Scientist: The starting design is a nanobody, set against a ribbon-helix-helix domain-containing protein from Labrys. Such domains commonly bind DNA.
Target sequence: MRIAGHSTTVRLEAAFWQVLDEMARREGLSTSRLISVLYEEALERHGAAPNFASLLRTVCLLYRGMIPPEG
Starting nanobody: QVQLQESGGGLVQPGGSLRLSCAASGRSISDNGVSWFRQAPGKEREFVATAAWSGSNNFYADSVQGRFTVSRDNAKNTVYLQMNSLKPEDTAVYYCAILVRDSRGSYGVYWGQGTQVTVSS

This is the structural model for those sequences.
């Protein structure tokens, strides 16, 4: 998988990948592009992205509870 | 822009109950799931439960299923975690969190500061 133009491996359970795919589809992005956007946002907010897999799991769990975006 | 504040933590004996509150300001939470996480000393933060936007289809970690219940009061912009049958392993700092989608289609996670729950005999 490529994130921000770099090859990298992100280890997540399959159910989380399904959520990321849905989020990406709704945003009109590829899954890897969505993940790169989340990575860049983490860097901008904190200067680093430690525990990025944990961040992705958190995003997925929170996404499941929100109203589906329209549009 | 959104701020979350947890409250209701404290010291309780095994088998006891506590109710935590997560009050939001700066943004309505009516369209958002609000999730509870907890972190015990020396451990990674773990998922506890989500109060879904609709008030239905809430979901829980296996370790708390049947003992913890989430609810929401959108008029008060607040989510609650009712914790029953508490065990020493439930001891942790409890956080609430929300996912916000900005106008660019980007997502940000916002956390509260946490409230301590201690279950000890």
């Amino acid at each position: 998988m490529r994130i921000a133009g770099h090859s990298t491996t992100v280890r997540l359970e399959a159910a989380f990948w399904q959520v990321l795919d849905e989020m990406a589809r709704r945003e009109g992005l590829s899954t890897s592009r969505l993940i790169s956007v989340l990575y860049e946002e983490a860097l901008e907010r904190h200067g680093a992205a430690p525990n990025f897999a944990s961040l992705l799991r958190t995003v997925c769990l929170l996404y499941r509870g929100m109203i589906p975006p329209e549009g | 822009q959104v701020q979350l504040q947890e409250s209701g933590g404290g010291l309780v004996q095994p088998g006891g109950s506590l109710r935590l509150s997560c009050a939001a300001s700066g943004r309505s939470i009516s369209d958002n799931g609000v999730s509870w996480f907890r972190q015990a000393p020396g451990k990674e933060r773990e998922f506890v439960a989500t109060a879904a936007w609709s008030g239905s289809n809430n979901f829980y970690a296996d370790s708390v299923q049947g003992r913890f219940t989430v609810s929401r009061d959108n008029a008060k912009n607040t989510v609650y975690l009712q914790m029953n049958s508490l065990k020493p392993e439930d001891t942790a700092v409890y956080y609430c969190a929300i996912l916000v989608r900005d106008s660019r289609g980007s997502y940000g996670v916002y956390w509260g500061q946490g409230t301590q729950v201690t279950v000890s005999s």
How does it sit?

Colleague: Mostly through its third loop, CDR3, which lies along the target's helices. Tyr107 packs on the target's Met23, Glu27 and Tyr63 and hydrogen-bonds to Glu27. Arg101 forms a salt bridge with that same Glu27, and Leu99 and Val109 fill a greasy patch around Leu62. CDR1 and CDR2 cover the far end, from Gly65 to Pro68. One flaw stands out: the binder's Asp102 lies close to the target's Glu41, and both are negative. Residues are numbered straight along each chain, not by an antibody scheme. Structures and binding outcomes alike are computed, read from how a structure prediction model scores the interface; none is measured.

Scientist: Take Asn57Tyr in CDR2 with Gly108Ala in CDR3. Asn57 has no steady contact, and Gly108 only brushes the target's Arg45. Would the pair likely compromise the binder's hold?

Colleague: Yes, the prediction is a weaker hold, so the starting design remains the running best. The model doesn't settle on a placement for this variant, so the contacts offer no explanation.

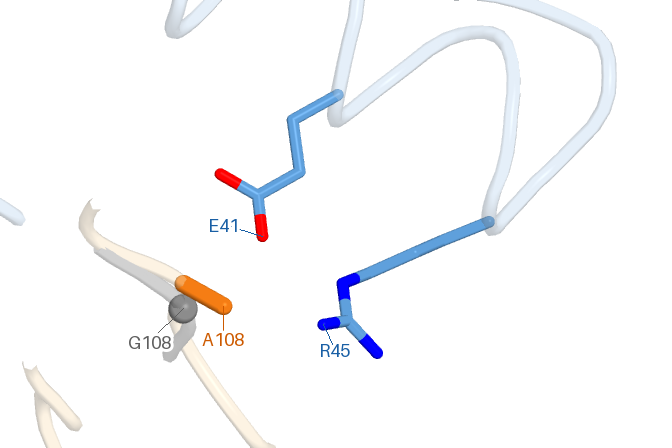
Close-up of Gly108Ala, with the old side chain gray, the new one orange, and the target's Glu41 and Arg45 blue. These views use one predicted model apiece and draw its polar contacts as dashes; a bond that most other predictions lack is treated as absent in the text.

Scientist: Next come three CDR3 replacements: Ala97Leu, Tyr107Gln and Gly108Glu. Ala97 packs on the target's Leu62, Tyr107 has its Glu27 bond and packing, and Gly108 grazes Arg45. Does the trio favour binding or disfavour it?

Colleague: It is predicted to disfavour it, by a wide margin. No reliable pose emerges. Glutamine lacks tyrosine's aromatic ring, which may matter, but the three changes can't be separated.

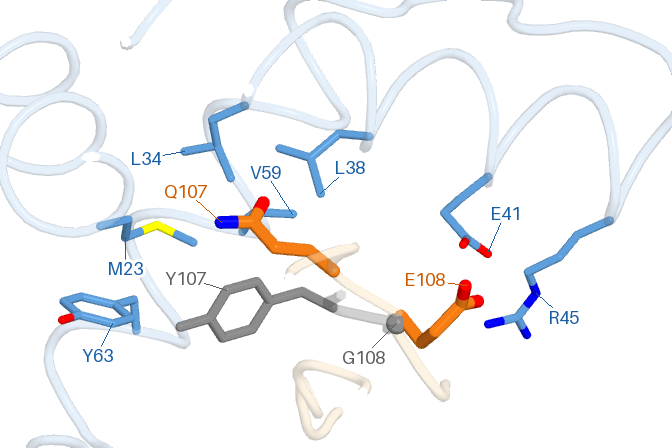
Close-up of Tyr107Gln and Gly108Glu, laid onto the earlier design's pose, with the target's Met23, Leu34, Leu38, Glu41, Arg45, Val59 and Tyr63.

Scientist: Tyr107 again, now as Tyr107His, together with Tyr110Asp. Tyr110 sits late in CDR3 and lightly meets the target's Arg45. Would this variant be a stronger or a weaker candidate?

Colleague: Weaker, by the model's estimate. The running best stands. Its placement is uncertain too, so new contacts can't be read. Histidine's smaller ring may fill the space beside Met23 and Tyr63 less well.

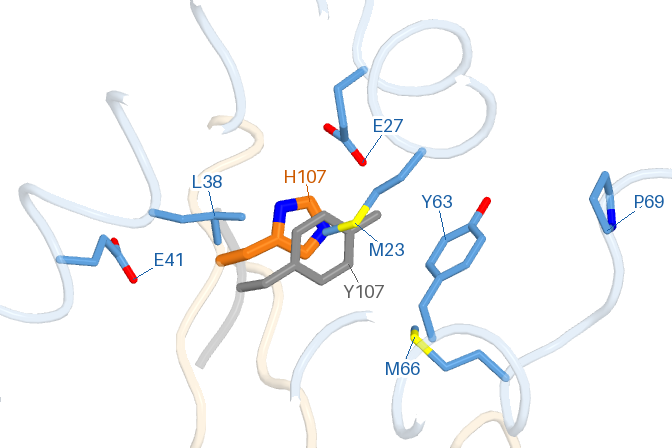
Close-up of Tyr107His, with the target's Met23, Glu27, Leu38, Glu41, Tyr63, Met66 and Pro69.

Scientist: Arg101Thr and Ser106Thr, both in CDR3. Arg101 holds the salt bridge to the target's Glu27 and packs on Pro69; Ser106 hydrogen-bonds to Glu41. Assuming this variant were built, would it beat the running best?

Colleague: Probably not; it is expected to fall short. The pose is too unsure to trace contacts, but threonine carries no charge, so it cannot replace arginine's salt bridge. That is a likely part of the loss.

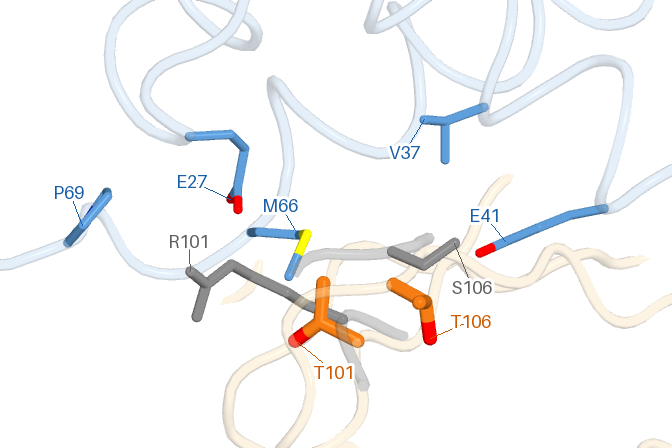
Close-up of Arg101Thr and Ser106Thr, with the target's Glu27, Val37, Glu41, Met66 and Pro69.

Scientist: Now Asp31Pro in CDR1 and Phe59Leu in CDR2. Asp31 pairs backbone to backbone with the target's Ile67 and packs on it, while Phe59 packs on Arg64. What is the binding consequence?

Colleague: Reduced binding, as predicted, so neither replacement is kept. Again the binder has no dependable placement. Leucine gives up Phe59's flat aromatic face against Arg64, a plausible cost, though Asp31Pro may be to blame instead.

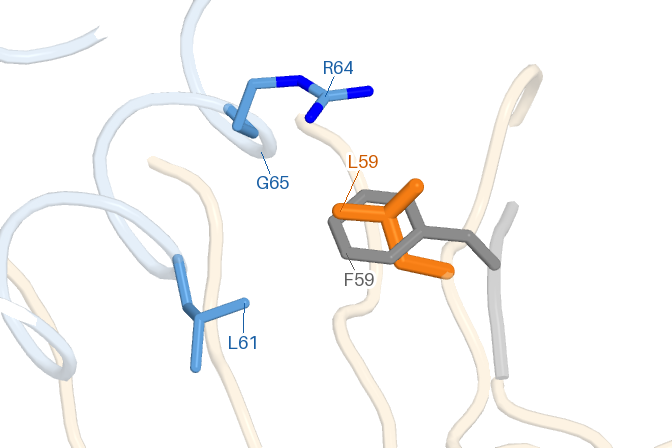
Close-up of Phe59Leu, with the target's Leu61, Arg64 and Gly65.

Scientist: Ser35Ile, Phe59Glu and Tyr107Lys together. Ser35, in CDR1, skims the target's Leu61 and Leu62; Phe59 and Tyr107 have the contacts already described. Would this compromise the hold?

Colleague: Very likely, and severely, according to the model, which finds no trustworthy pose. Lysine could in principle attract Glu27, but it lacks the aromatic ring that packs on Met23 and Tyr63. With three changes at once, that is only a partial guess.

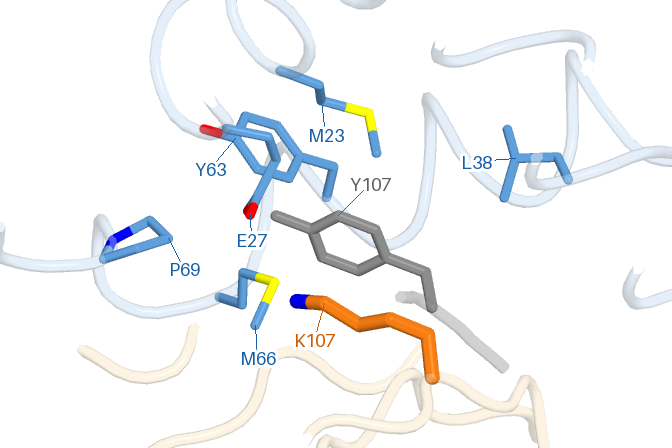
Close-up of Tyr107Lys, laid onto the earlier design's pose, with the target's Met23, Glu27, Leu38, Tyr63, Met66 and Pro69.

Scientist: Trp53Thr in CDR2, with Asp102Leu and Arg104Lys in CDR3. Trp53 packs on the target's Met66, Ile67 and Pro68 and pairs with Gly65 through its backbone. Asp102 is the one facing Glu41, and Arg104 touches nothing steadily. Does this favour binding?

Colleague: Yes, it is predicted to favour it, and all three replacements carry forward. Thr53 keeps the backbone pairing with Gly65 but loses the tryptophan's packing. Leu102 now rests lightly near Glu41 and Arg45, and Lys104 near Glu27. Asp31 and Gly33 lose their backbone bonds, while Gly105's backbone gains one to Glu27. Removing the clash of like charges at Glu41 probably helps, though the trio can't be untangled.

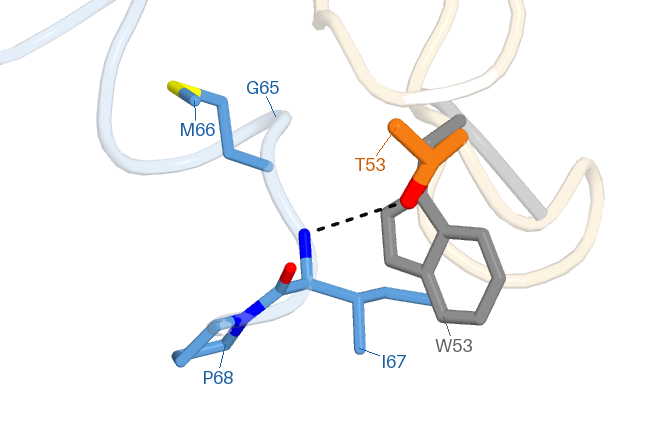
Close-up of Trp53Thr, with the target's Gly65, Met66, Ile67 and Pro68.

Scientist: On that new background, Gly33Ala in CDR1 and Ser106Arg in CDR3. Gly33 lies loosely by the target's Leu62, Gly65 and Met66, and Ser106 now only grazes Val37 and Glu41. Is this variant stronger or weaker?

Colleague: Stronger, the model suggests, so both join the running best. Ala33 packs on Gly65. Arg106 packs on Val37 and forms salt bridges with Glu41 and Glu44. A positive side chain suits that acidic stretch, which likely contributes, though Ala33 may share the credit.

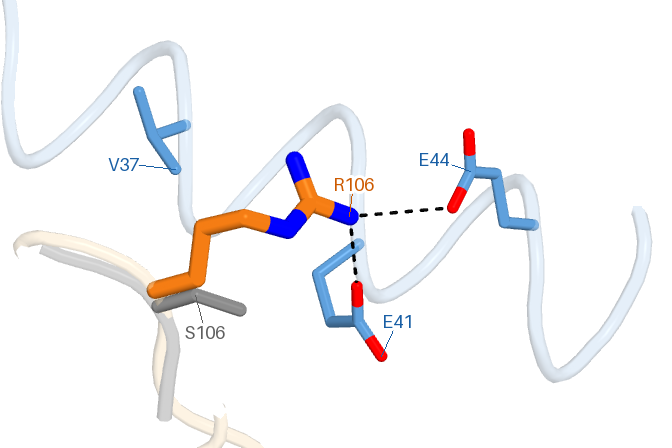
Close-up of Ser106Arg, with the target's Val37, Glu41 and Glu44.

Scientist: Ala33Glu, plus Thr50Glu in CDR2. Ala33 packs on the target's Gly65; Thr50 lightly touches Leu61 and Gly65. If built, would this variant beat the running best?

Colleague: Probably not; a large drop is predicted. Glu33 still packs on Gly65, but Ser35 loses Leu62, Ala52 loses Gly65, and Thr53's backbone pairing with Gly65 disappears. Two charged side chains are probably poor company for the nonpolar Leu61 and Leu62.

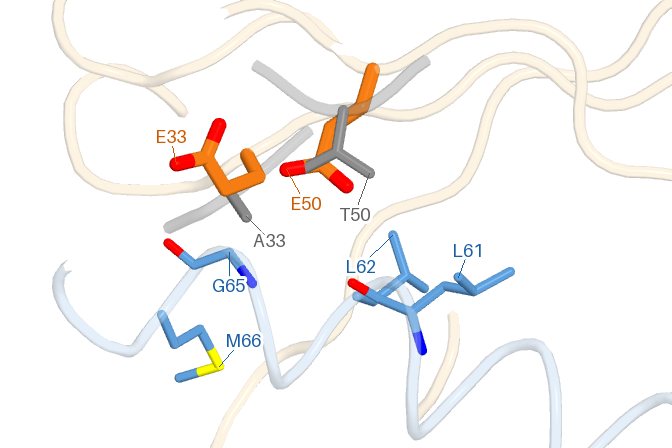
Close-up of Ala33Glu and Thr50Glu, with the target's Leu61, Leu62, Gly65 and Met66.

Scientist: Ser35Lys and Gly105Ser. Ser35 now packs on the target's Leu62, and Gly105's backbone hydrogen-bonds to Glu27. The binding consequence?

Colleague: Strongly reduced binding, on the model's reckoning, and the running best is unchanged. The pose is no longer reliable. A long, charged lysine is likely a bad match for Leu62, but the serine's share is unknown.

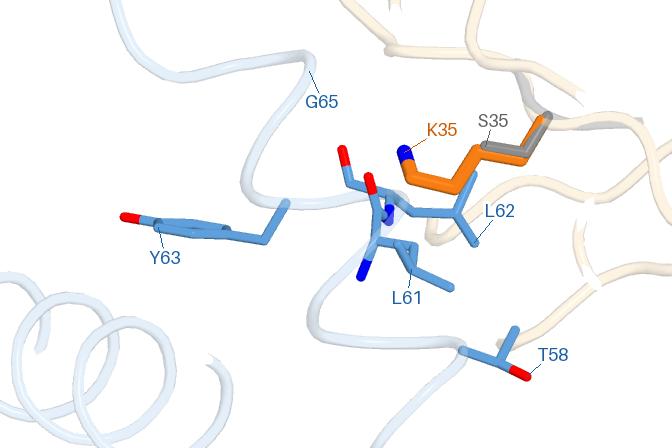
Close-up of Ser35Lys, laid onto the earlier design's pose, with the target's Thr58, Leu61, Leu62, Tyr63 and Gly65.

Scientist: Thr53Ile, Leu102Tyr and Gly105Asn. Thr53 bonds to the backbone of the target's Gly65 through both its own backbone and its side chain. Leu102 packs on Glu41, and Gly105 has its backbone bond to Glu27. Would these compromise the hold?

Colleague: Likely yes, by prediction. Several contacts actually appear: Ile53 packs on Met66, Tyr102 hydrogen-bonds to Glu41, and Asn105 packs on Leu29 while keeping its backbone bond. Against that, Arg106 no longer packs on Val37, and isoleucine's side chain cannot hydrogen-bond to Gly65. That last loss may count, but the contacts don't settle it.

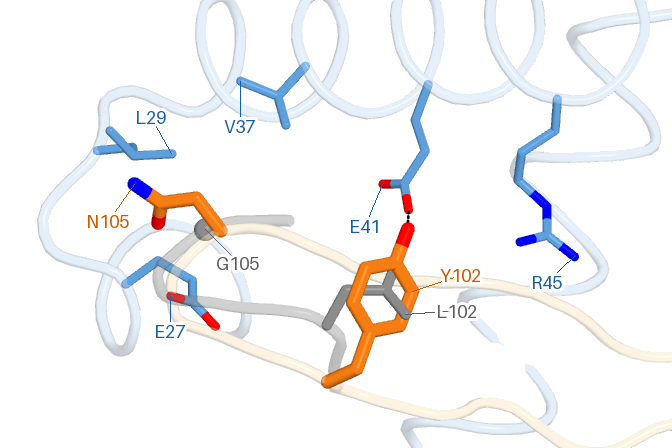
Close-up of Gly105Asn and Leu102Tyr, with the target's Glu27, Leu29, Val37, Glu41 and Arg45.

Scientist: Gly105Asn once more, this time with Ile98Arg, also in CDR3. Ile98 only brushes the target's Leu62. Does the pair favour or disfavour binding?

Colleague: It is predicted to disfavour it, so Gly105 and Ile98 stay. Arg98 still only brushes Leu62. Asn105 again keeps the Glu27 bond and adds Leu29, and again Arg106 loses its packing on Val37. The contacts alone don't explain the result.

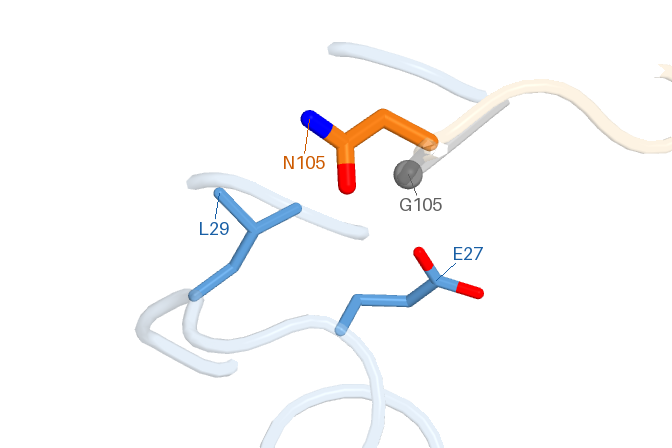
Close-up of Gly105Asn, with the target's Glu27 and Leu29.

Scientist: Val34Ala in CDR1 and Tyr107Glu in CDR3. Val34 barely reaches the target's Leu62; Tyr107 packs on Met23 and Glu27 and hydrogen-bonds to Glu27. Stronger or weaker?

Colleague: Much weaker, it is predicted. Ala34 touches Leu62 as lightly as before, but Glu107 leaves Met23 and Glu27 and merely skirts Glu41 and Arg45. Arg101's salt bridge and Gly105's backbone bond, both to Glu27, go as well. A negative side chain probably suits this acidic neighbourhood badly.

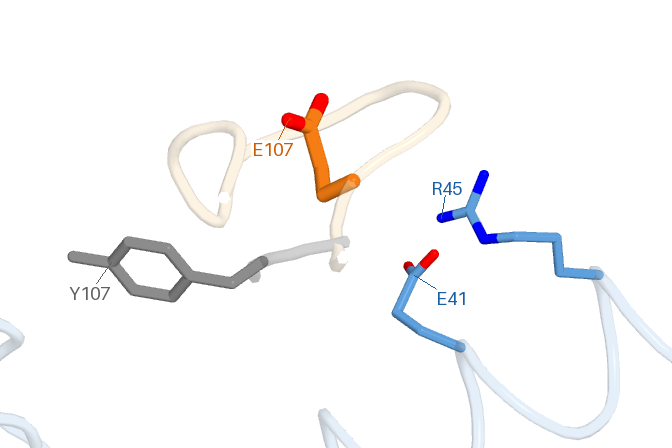
Close-up of Tyr107Glu, the old binder laid onto the new pose, with the target's Glu41 and Arg45.

Scientist: Asn57Tyr and Gly108Ala again, but on the current background. Asn57 now lies lightly against the target's Ile67, Pro68 and Pro69, and Gly108 near Glu41. Would this beat the running best?

Colleague: Most likely, yes, by the model's judgement, and both are carried forward. Tyr57 packs on Ile67, Pro68 and Pro69, and Ala108 on Arg45, though Arg106 gives up Glu44 and keeps Glu41. An aromatic ring suits that nonpolar loop, a probable factor. The same pair scores worse on the starting design, so its value seems to depend on its surroundings.

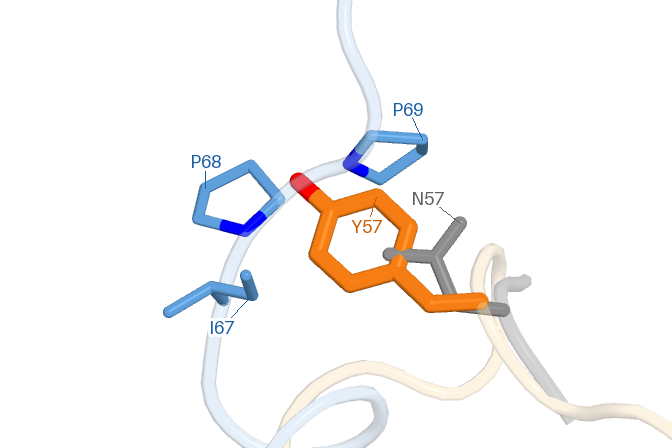
Close-up of Asn57Tyr, with the target's Ile67, Pro68 and Pro69.

Scientist: Thr50Ser and Tyr57Phe, both in CDR2. Thr50 lightly touches the target's Leu61 and Gly65, and Tyr57 packs on the loop from Ile67 to Pro69. The consequence?

Colleague: Essentially unaltered binding, as predicted, so the running best stays. Phe57 keeps all of Tyr57's packing and adds Gly65; Ser50 only grazes Gly65. Ser35 and Phe37 each lose a packing contact. The aromatic ring seems to matter more at 57 than tyrosine's hydroxyl.

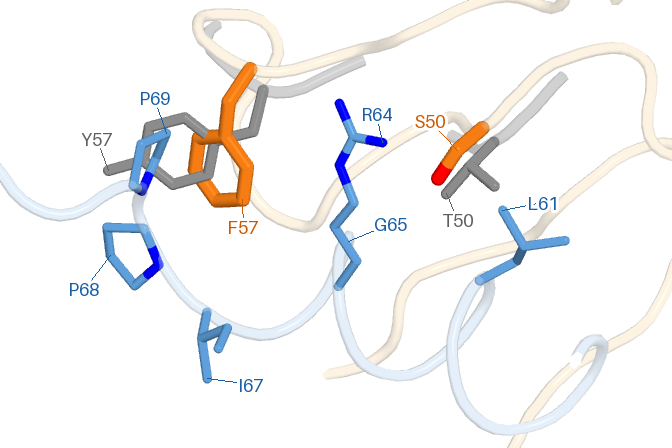
Close-up of Tyr57Phe and Thr50Ser, with the target's Leu61, Arg64, Gly65, Ile67, Pro68 and Pro69.

Scientist: Thr53Trp and Arg106Ser, which restore two starting residues. Thr53 has both bonds to the target's Gly65 and packs on Met66; Arg106 packs on Val37 and pairs with Glu41. Does this compromise the hold?

Colleague: It likely does, on the prediction. Trp53 keeps the backbone pairing and Met66 but not the side-chain bond. Ser106 keeps only a hydrogen bond to Glu41. Losing arginine's charge opposite Glu41 is a reasonable suspect, with Trp53 a possible accomplice.

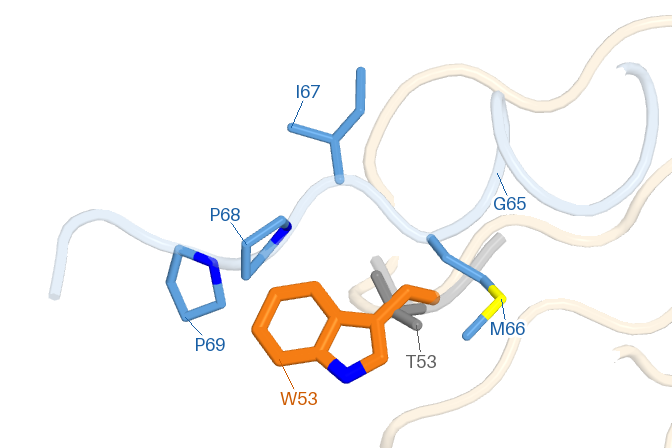
Close-up of Thr53Trp, with the target's Gly65, Met66, Ile67, Pro68 and Pro69.

Scientist: Thr53Arg and Ile98Trp. Thr53 is as just described, and Ile98 still only skims the target's Leu62. Favoured or disfavoured?

Colleague: Disfavoured, in the model's view; neither is adopted. Arg53 retains the backbone pairing and Met66 but drops the side-chain bond to Gly65, which may be part of the cost. Trp98 gains nothing firm for all its bulk, and Ala33 picks up Met66.

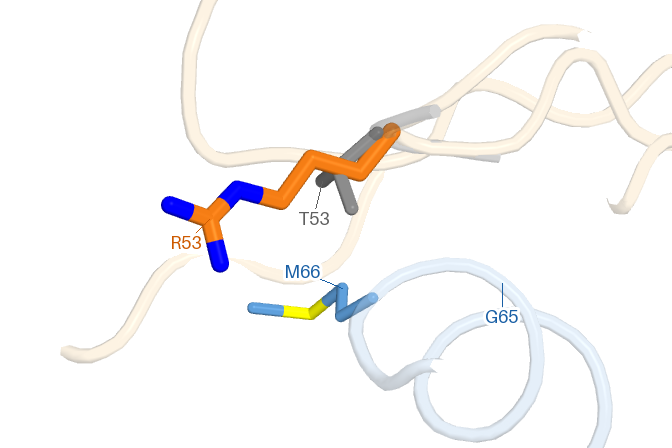
Close-up of Thr53Arg, with the target's Gly65 and Met66.

Scientist: Ser35Val, Arg101Tyr and Val109Leu. Ser35 packs on the target's Leu62, Arg101 has its salt bridge to Glu27, and Val109 packs on Leu55, Thr58 and Leu62. Stronger or weaker?

Colleague: Far weaker, by prediction. Val35 gains Leu61, and Tyr101 packs on Glu27 and hydrogen-bonds to it, but the salt bridge is gone. Leu109 keeps only Thr58, and Tyr107 no longer packs on Glu27. The lost charge pairing is a likely contributor, not a proven one.

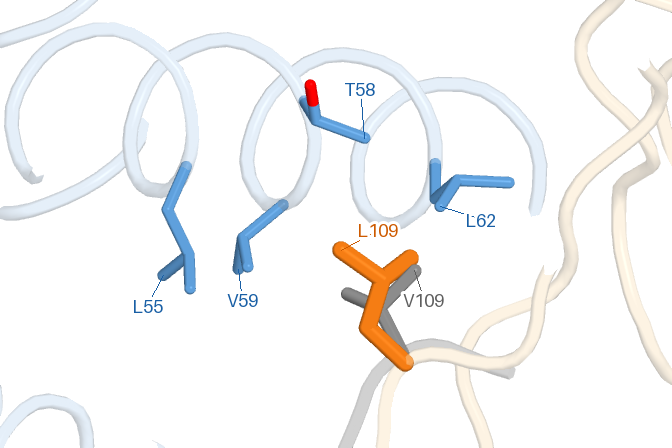
Close-up of Val109Leu, with the target's Leu55, Thr58, Val59 and Leu62.

Scientist: So which design ends up best overall?

Colleague: The one carrying Gly33Ala, Trp53Thr, Asn57Tyr, Asp102Leu, Arg104Lys, Ser106Arg and Gly108Ala. It is predicted to be far better than the start, with a confident interface, though whether it really binds is unknown.
Final design: QVQLQESGGGLVQPGGSLRLSCAASGRSISDNAVSWFRQAPGKEREFVATAATSGSYNFYADSVQGRFTVSRDNAKNTVYLQMNSLKPEDTAVYYCAILVRLSKGRYAVYWGQGTQVTVSS

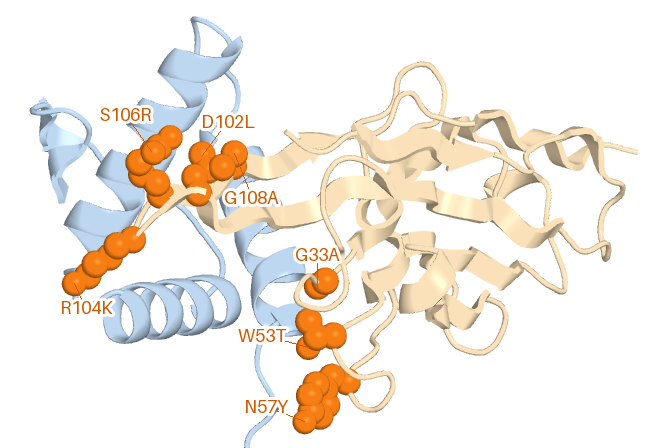
The whole final complex, target pale blue and binder pale orange, with the side chains that differ from the start as orange spheres.

Scientist: What does this target want from a binder?

Colleague: The predictions favour positive charge facing the target's acidic helix residues: Arg101 for Glu27 and Arg106 for Glu41. They favour tyrosine at 107, since glutamine, histidine, lysine and glutamate there all belong to losing variants. Leucine at 102 looks better than aspartate, and glycine at 105 is best left alone.

Around Leu55, Thr58, Leu61 and Leu62, the predictions favour keeping Val109, Phe59 and the small Ser35. Near Gly65, they favour alanine at 33 and threonine at 53, whose side chain can bond to the target's backbone. At 57, an aromatic ring suits the Ile67 to Pro69 loop, and phenylalanine does about as well as tyrosine.

What to avoid, on these predictions, is acid near Glu27 and Glu41, and charge against the leucines. Most replacements were tested in company, so these are leanings, not isolated effects. The Asn57Tyr and Gly108Ala pair adds a caution: a replacement that fails on one background may be worth trying on another.